The target was a SHOCT domain-containing protein from Alphaproteobacteria.

Target sequence: MSRLTTAERDALPDSAFALPGRRYPIPDETHARDALARASEMLHRGDLTQEEYDTIVRRARAVLGED

Starting nanobody, numbered sequentially along the chain: QVQLQESGGGLVQAGDSLRLSCTTSGSGFSIEEIGWFRQAPGEEREFGASIFSPYIKIYADSVKGRFTISRDNAKNTVYLQMNSLKAEDTAVYYCAAHVRRRGSDSTPTMYWGQGTQVTVSS

Folding the sequences together gives this model.
Amino acid sequence: MSRLTTAERDALPDSAFALPGRRYPIPDETHARDALARASEMLHRGDLTQEEYDTIVRRARAVLGED
Amino acid sequence: QVQLQESGGGLVQAGDSLRLSCTTSGSGFSIEEIGWFRQAPGEEREFGASIFSPYIKIYADSVKGRFTISRDNAKNTVYLQMNSLKAEDTAVYYCAAHVRRRGSDSTPTMYWGQGTQVTVSS
């Protein structure tokens, strides 16, 4: 149930995404955890910049209630 | 500056358990993420599991339910408990950490250990 349908994704405000362009949805704790795993993997693969990774981590941690 | 040293790899049988350890050393840094990647022969290095400080634990789907990551801050050590091992878990396991220098505007840096071999025979 952590996957978003197209309709559910479209209903989210821009603030529910960790990166510009509505990338890396973080509307709740489950998605925030998924975003962290994906960010770590994509950084290693070279498909994410260090700055993008840092932004995703910071914002996902805020959803999870940790600093 | 920051060093990561893995231990605990070896040859085991399918169905066995094995615990990997990663000890960090250095000072003046905070660890934002620390965990494990693995690389099977002829494959790309893939994410296994990590801890985003202080206690957020993240697992790749391929290991969920079989592997458990944990951290002992008093020992500066992160553990990967690997249960129900399969032949496809055979790989070099690398400890990796994303580290930020305290009191600095430096860009955070990813550090890697040298790797420890895990071989699971059927």

All structures and outcomes here were computed from models of the interface, not measured.

## Trial 1: Position 33

Next to the starting design, which served as the first reference, replacing Glu33 with Asp was predicted to weaken binding. In the binder's CDR1 loop, Glu33 had hydrogen-bonded to the target's Ser40 and Tyr53. Asp keeps the charge but is one carbon shorter, so it may have lacked the reach, although the variant gave no reliable pose to confirm this.

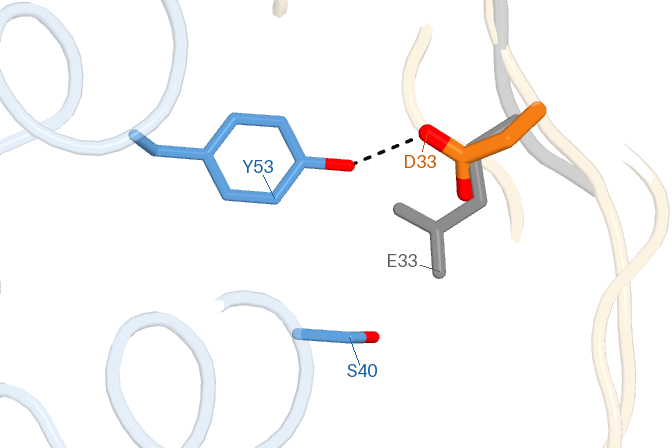
Glu33 to Asp beside target Ser40 and Tyr53, with the old side chain gray, the new one orange and target residues blue. Throughout, dashed lines are the polar contacts of just the one model drawn; the description keeps to bonds found in a majority of the models.

## Trial 2: Positions 52, 54 and 58

As for Phe52 to Tyr, Pro54 to Phe and Ile58 to Met, all in CDR2, the binder ended up with weaker predicted binding. Phe52 had rested on target Leu36 and Val57, and Ile58 on Arg33, Leu36 and Ala37, while Pro54 only grazed the target. The new pose was uncertain, but a hydroxyl or a more flexible chain may have suited this largely nonpolar patch poorly.

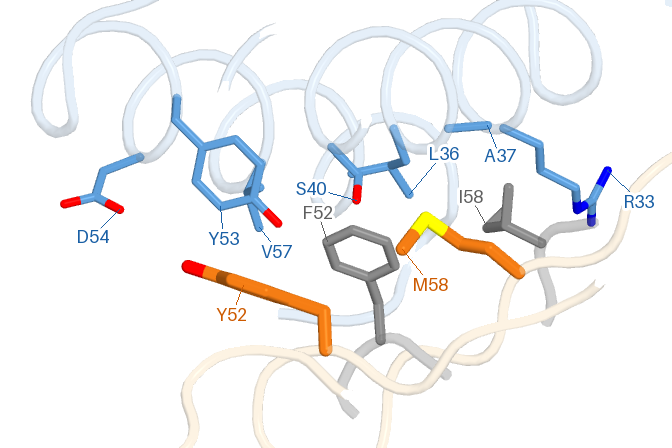
Phe52 to Tyr and Ile58 to Met, with target residues including Leu36, Ala37 and Val57.

## Trial 3: Positions 56 and 98

With Ile56 to Asn and His98 to Trp, the target was expected to be held more weakly. Ile56 had lain against target Leu64 and Glu66, while His98 in CDR3 had hydrogen-bonded to Gln50 and leaned on Tyr53. No dependable pose emerged, and either the polar Asn or the bulky Trp could have been responsible.

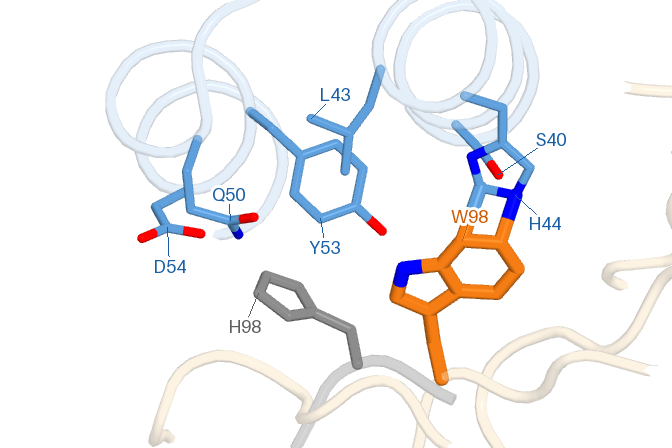
His98 to Trp amid target residues including Gln50 and Tyr53.

## Trial 4: Position 32

Glu32 to Gln was predicted to leave the binder on par with the reference. Glu32 had only brushed target Arg61, and Gln made no lasting contact, though binder Ile56 now touched that arginine. The charge apparently mattered little here, and the starting design remained the reference.

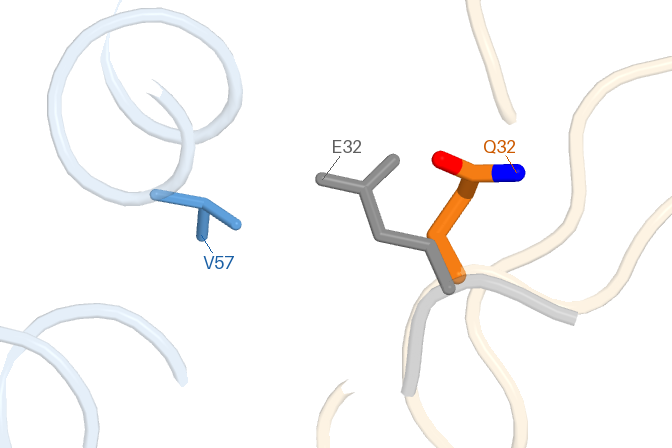
Glu32 to Gln, shown with target Val57.

## Trial 5: Positions 98 and 110

Compared with the reference, the variant carrying His98 to Asn and Met110 to Arg bound better in the prediction. Asn98 stayed against target Tyr53 and hydrogen-bonded to it instead of Gln50. Where Met110 had just skimmed target Leu43, the long, polar Arg reached Ser40 with a hydrogen bond.

Elsewhere, binder Glu32 gained a salt bridge to Arg61 and Thr107 met Glu51, while Pro108 lost a backbone hydrogen bond to Gln50. The credit could not be divided between the two CDR3 replacements, and both entered the new reference.

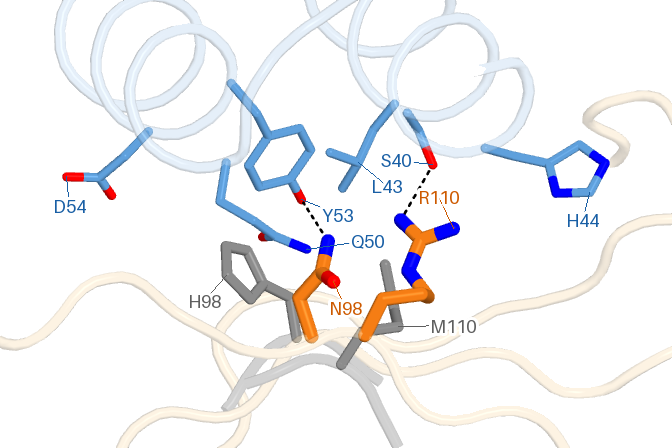
His98 to Asn and Met110 to Arg, with target residues including Ser40, Leu43, Gln50 and Tyr53.

## Trial 6: Positions 33, 53 and 54

For Glu33 to Thr, Ser53 to Gln and Pro54 to Val, modelled binding came out far worse. The variant could not be placed with confidence. Thr was probably too short to preserve Glu33's bonds to target Ser40 and Tyr53, but the CDR2 changes could also have disturbed Ser53's backbone hydrogen bond to Arg61.

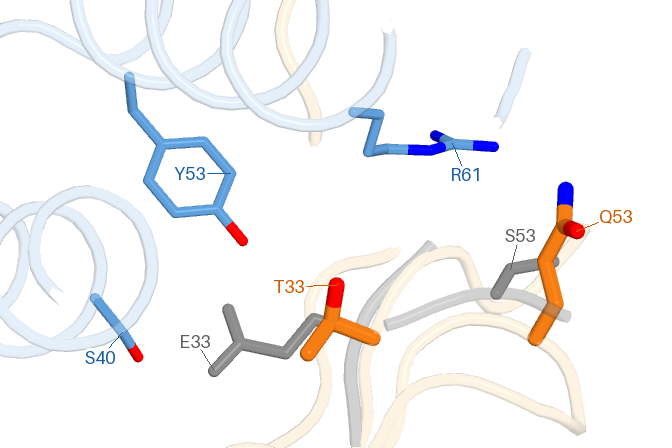
Glu33 to Thr and Ser53 to Gln, laid onto the earlier design's pose, with target Ser40, Tyr53 and Arg61.

## Trial 7: Positions 58 and 110

Adopting Ile58 to Phe and Arg110 to Lys was expected to loosen the hold greatly. Phe may have been too large for Ile58's place against target Arg33, Leu36 and Ala37. Lys keeps the charge but lacks Arg's broad hydrogen-bonding tip, which had engaged Ser40. Without a trustworthy pose, both explanations remained guesses.

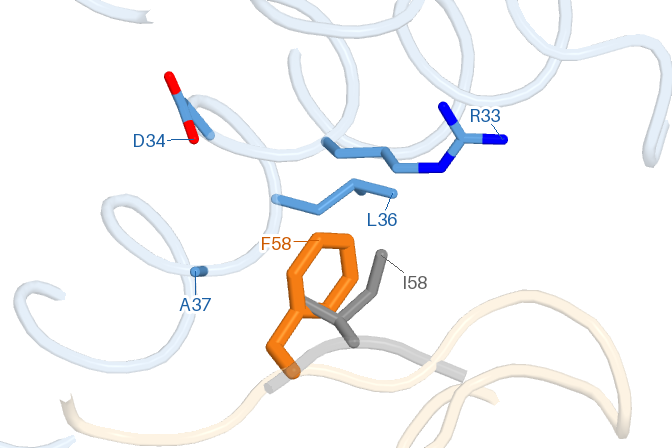
Ile58 to Phe beside target Arg33, Asp34, Leu36 and Ala37.

## Trial 8: Positions 50, 55 and 110

Ser50 to His, Tyr55 to Ser and Arg110 to Lys made a binder predicted to be looser than the reference. Its pose was unresolved. His added bulk where Ser50 had grazed target Ser40, Ser removed the Tyr55 side chain that had touched and hydrogen-bonded to Glu66, and Lys again put the bond to Ser40 at risk.

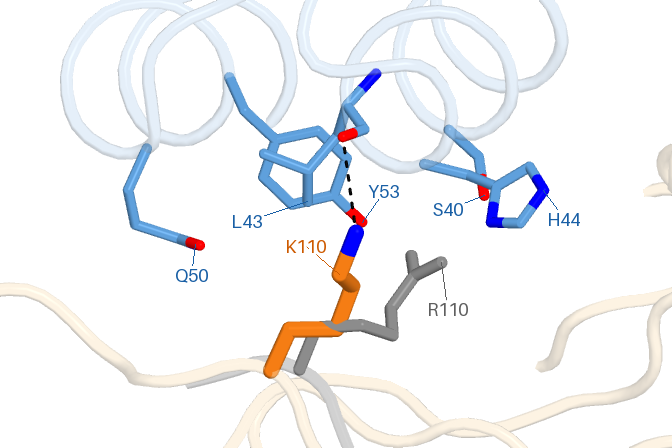
Arg110 to Lys among target residues including Ser40, Leu43 and His44.

## Trial 9: Positions 33 and 52

Against the reference, Glu33 to Leu with Phe52 to Trp was computed to bind far worse. Leu's side chain cannot hydrogen-bond to target Ser40 or Tyr53, and Trp may have crowded Leu36 and Val57. No convincing pose was found to tell these effects apart.

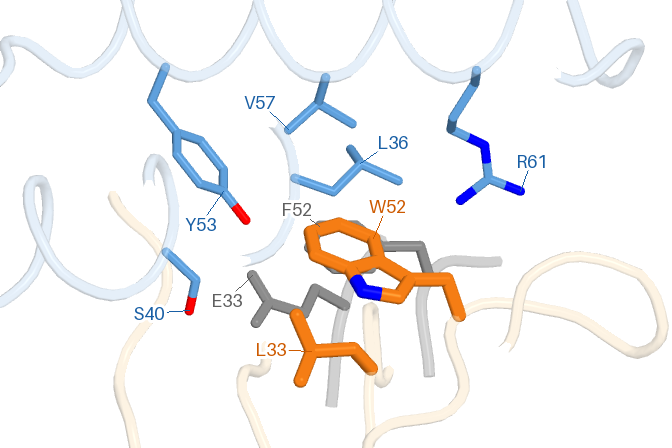
Phe52 to Trp and Glu33 to Leu, with target Leu36, Ser40, Tyr53, Val57 and Arg61.

## Trial 10: Position 56

As for Ile56 to Met, predicted binding fell. Met still touched target Leu64 but no longer Glu66. Binder Arg110 gained a hydrogen bond to the backbone of Leu43, but three contacts vanished: binder Glu32 with Arg61, Lys57 with Arg33, and Thr107 with Glu51. Being nonpolar was apparently not enough, and Ile's branched shape may have helped seat the binder.

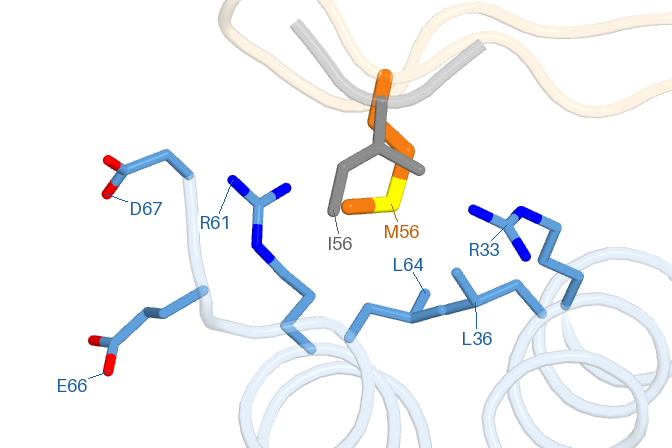
Ile56 to Met, with target residues including Arg61, Leu64 and Glu66.

## Trial 11: Position 55

With Tyr55 to Arg, the target was expected to be held about equally tightly. Arg exchanged Tyr's contacts with target Glu66 for a salt bridge and added a backbone hydrogen bond to Arg33. Neighboring Phe52 and Ser53 gained contacts too, but salt bridges from binder Glu32 to Arg61 and binder Glu44 to target Arg45 disappeared. Gains and losses seemed to cancel, and the reference kept Tyr.

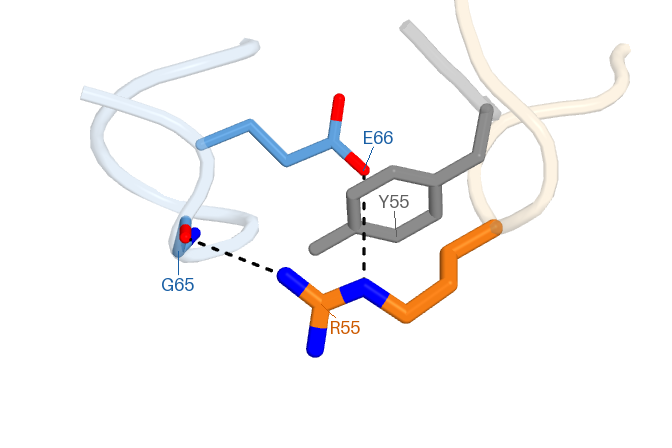
Tyr55 to Arg beside target Gly65 and Glu66, with the old binder laid onto the new pose.

## Trial 12: Position 108

Pro108 to Ser gave a binder predicted to be far tighter than the reference. In CDR3, Pro had simply rested against target Asp54. Ser hydrogen-bonded to both Gln50 and Asp54 and added a backbone bond to Asp54, although binder Thr107 lost its contact with Gln50.

Proline has neither a hydroxyl nor a backbone NH to donate a hydrogen bond. Serine offers both, which probably explains its fit to this polar, acidic spot. It was carried forward in the new reference.

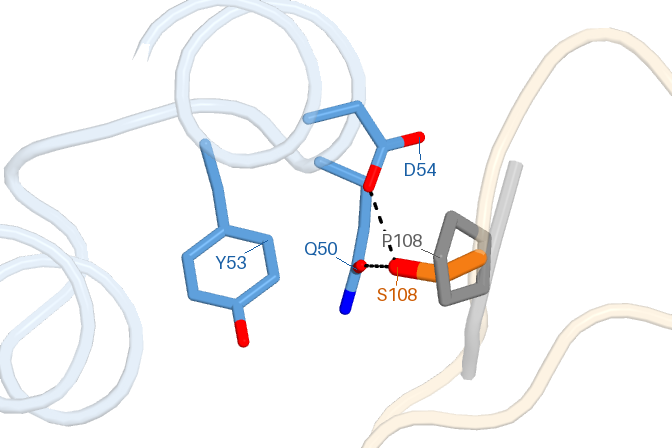
Pro108 to Ser facing target Gln50, Tyr53 and Asp54.

## Trial 13: Positions 54, 57 and 108

Next to that reference, the variant with Pro54 to Leu, Lys57 to His and Ser108 to Arg bound far worse in the model. Leu gave up Pro's contact with target Glu66, while His kept the backbone bond to Arg33. Arg108 formed a salt bridge with Asp54, but Ser's hydrogen bonds went, as did binder Arg100's own bridge to that residue.

The two arginines may have competed for one partner. Backbone bonds from binder Arg45 to His44 and Ser53 to Arg61 were also lost, so the damage was not confined to one site.

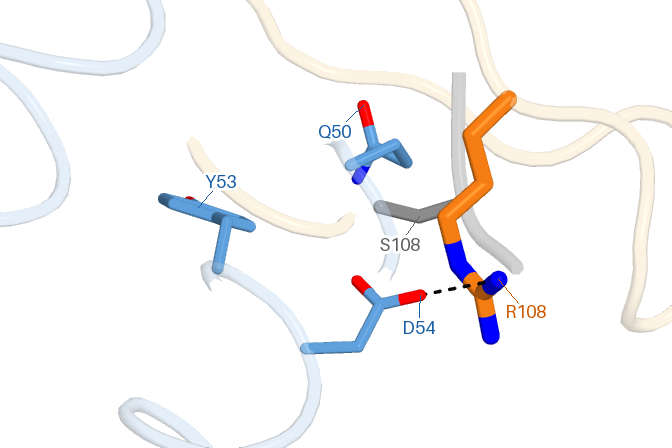
Ser108 to Arg facing target Gln50, Tyr53 and Asp54.

## Trial 14: Positions 58 and 107

For Ile58 to Val and Thr107 to Ile, predicted binding stayed about the same. The smaller, similarly branched Val still covered target Arg33, Leu36 and Ala37, and Ile107 touched Gln50 where Thr had touched Glu51. The packing seemed largely preserved, and neither replacement was kept.

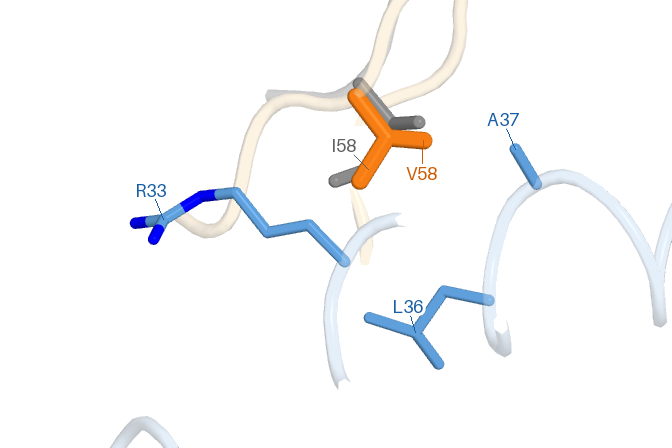
Ile58 to Val beside target Arg33, Leu36 and Ala37.

## Trial 15: Positions 56 and 106

Taking on Ile56 to Asp and Ser106 to Asn was expected to weaken the hold sharply, and left the pose in doubt. Ser106 had made no steady contact, making Asp56 the likelier cause. In Ile's place, it would have set a negative charge beside the target's nonpolar Leu64 and acidic Glu66.

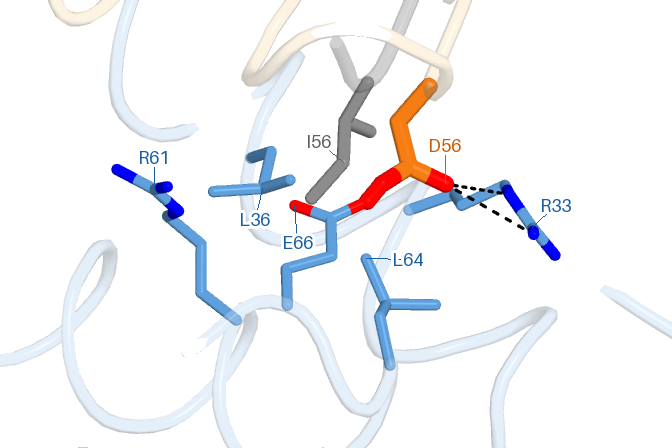
Ile56 to Asp, with target residues including Leu64 and Glu66.

## Trial 16: Position 32

Glu32 to Val left the binder level with the reference in predicted strength. Glu had only grazed target Arg61 in this reference, and Val merely brushed Tyr53 and Val57. As with Gln earlier, the position appeared to contribute little, and Glu stayed.

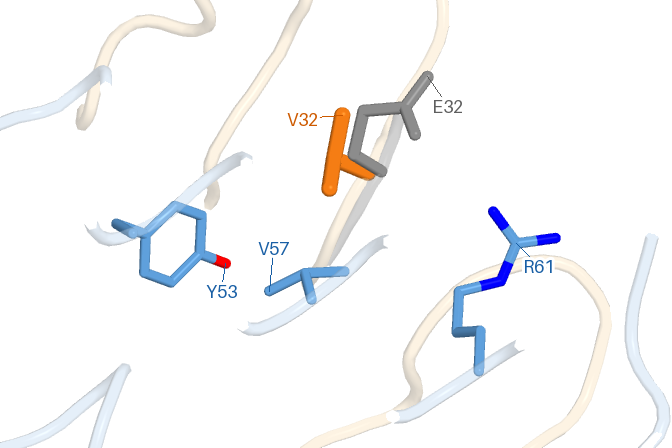
Glu32 to Val near target Tyr53, Val57 and Arg61.

## Trial 17: Positions 53, 54 and 55

Relative to the reference, Ser53 to Gly, Pro54 to Lys and Tyr55 to Ser improved predicted binding. Gly lost Ser's backbone bond to target Arg61, though binder Ile56 now lay against that residue. Where Pro had rested on Glu66, Lys54 bonded to it through the backbone and touched Asp67. Ser55 hydrogen-bonded to Asp67, whereas Tyr had held no steady contact in this reference.

A more flexible, positively charged loop plausibly suited the target's acidic tail. Ser55 had also appeared in the weaker variant of trial 8, so credit belonged only to the combination, which was kept.

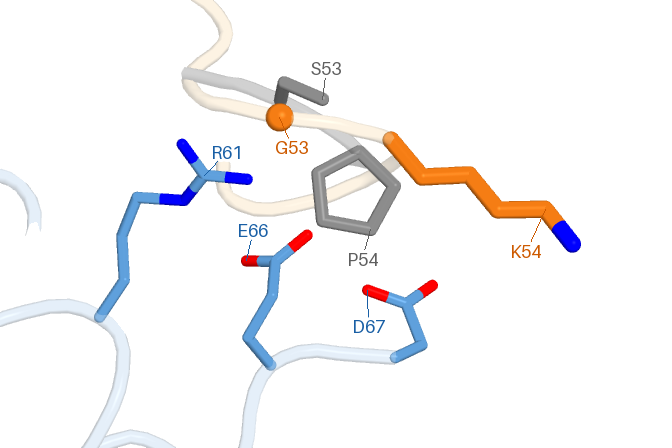
Pro54 to Lys and Ser53 to Gly beside target Arg61, Glu66 and Asp67.

## What the target wants

The best design carried Gly53, Lys54, Ser55, Asn98, Ser108 and Arg110. It had a confidently modelled interface and was predicted to bind far better than the starting nanobody.

Final sequence: QVQLQESGGGLVQAGDSLRLSCTTSGSGFSIEEIGWFRQAPGEEREFGASIFGKSIKIYADSVKGRFTISRDNAKNTVYLQMNSLKAEDTAVYYCAANVRRRGSDSTSTRYWGQGTQVTVSS

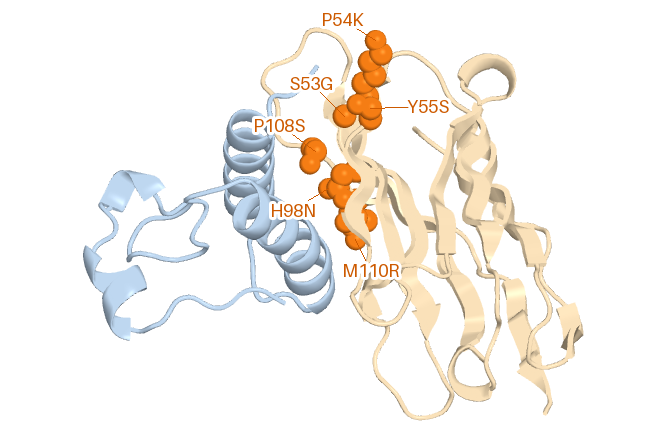
The whole final complex, with the target pale blue, the binder pale orange and side chains that differ from the start as orange spheres.

The predictions favored hydrogen-bonding groups with the right reach along the target's helices. Binder Glu33 met Ser40 and Tyr53, and even Asp was a poorer substitute. Ser108, the clearest single gain, paired with Gln50 and Asp54, alongside Arg100's salt bridge to Asp54. Asn98 against Tyr53 and Arg110 at Ser40 were favored as a pair.

They also favored closely fitted nonpolar side chains: binder Phe52 on target Leu36 and Val57, Ile56 on Leu64, and Ile or Val at 58 on Leu36 and Ala37. Framework residues Phe37, Arg45, Phe47 and Trp112, never varied, covered the target from Ala37 to His44. At the acidic tail, the preferred loop was Gly53, Lys54 and Ser55 together, while binder position 32 was permissive.

The predictions argued against shortening Glu33 or putting Met at 56. On the weaker evidence of combined replacements, they also disfavored polar residues at 56, larger rings at 52, 58 or 98, Lys at 110 and Arg at 108.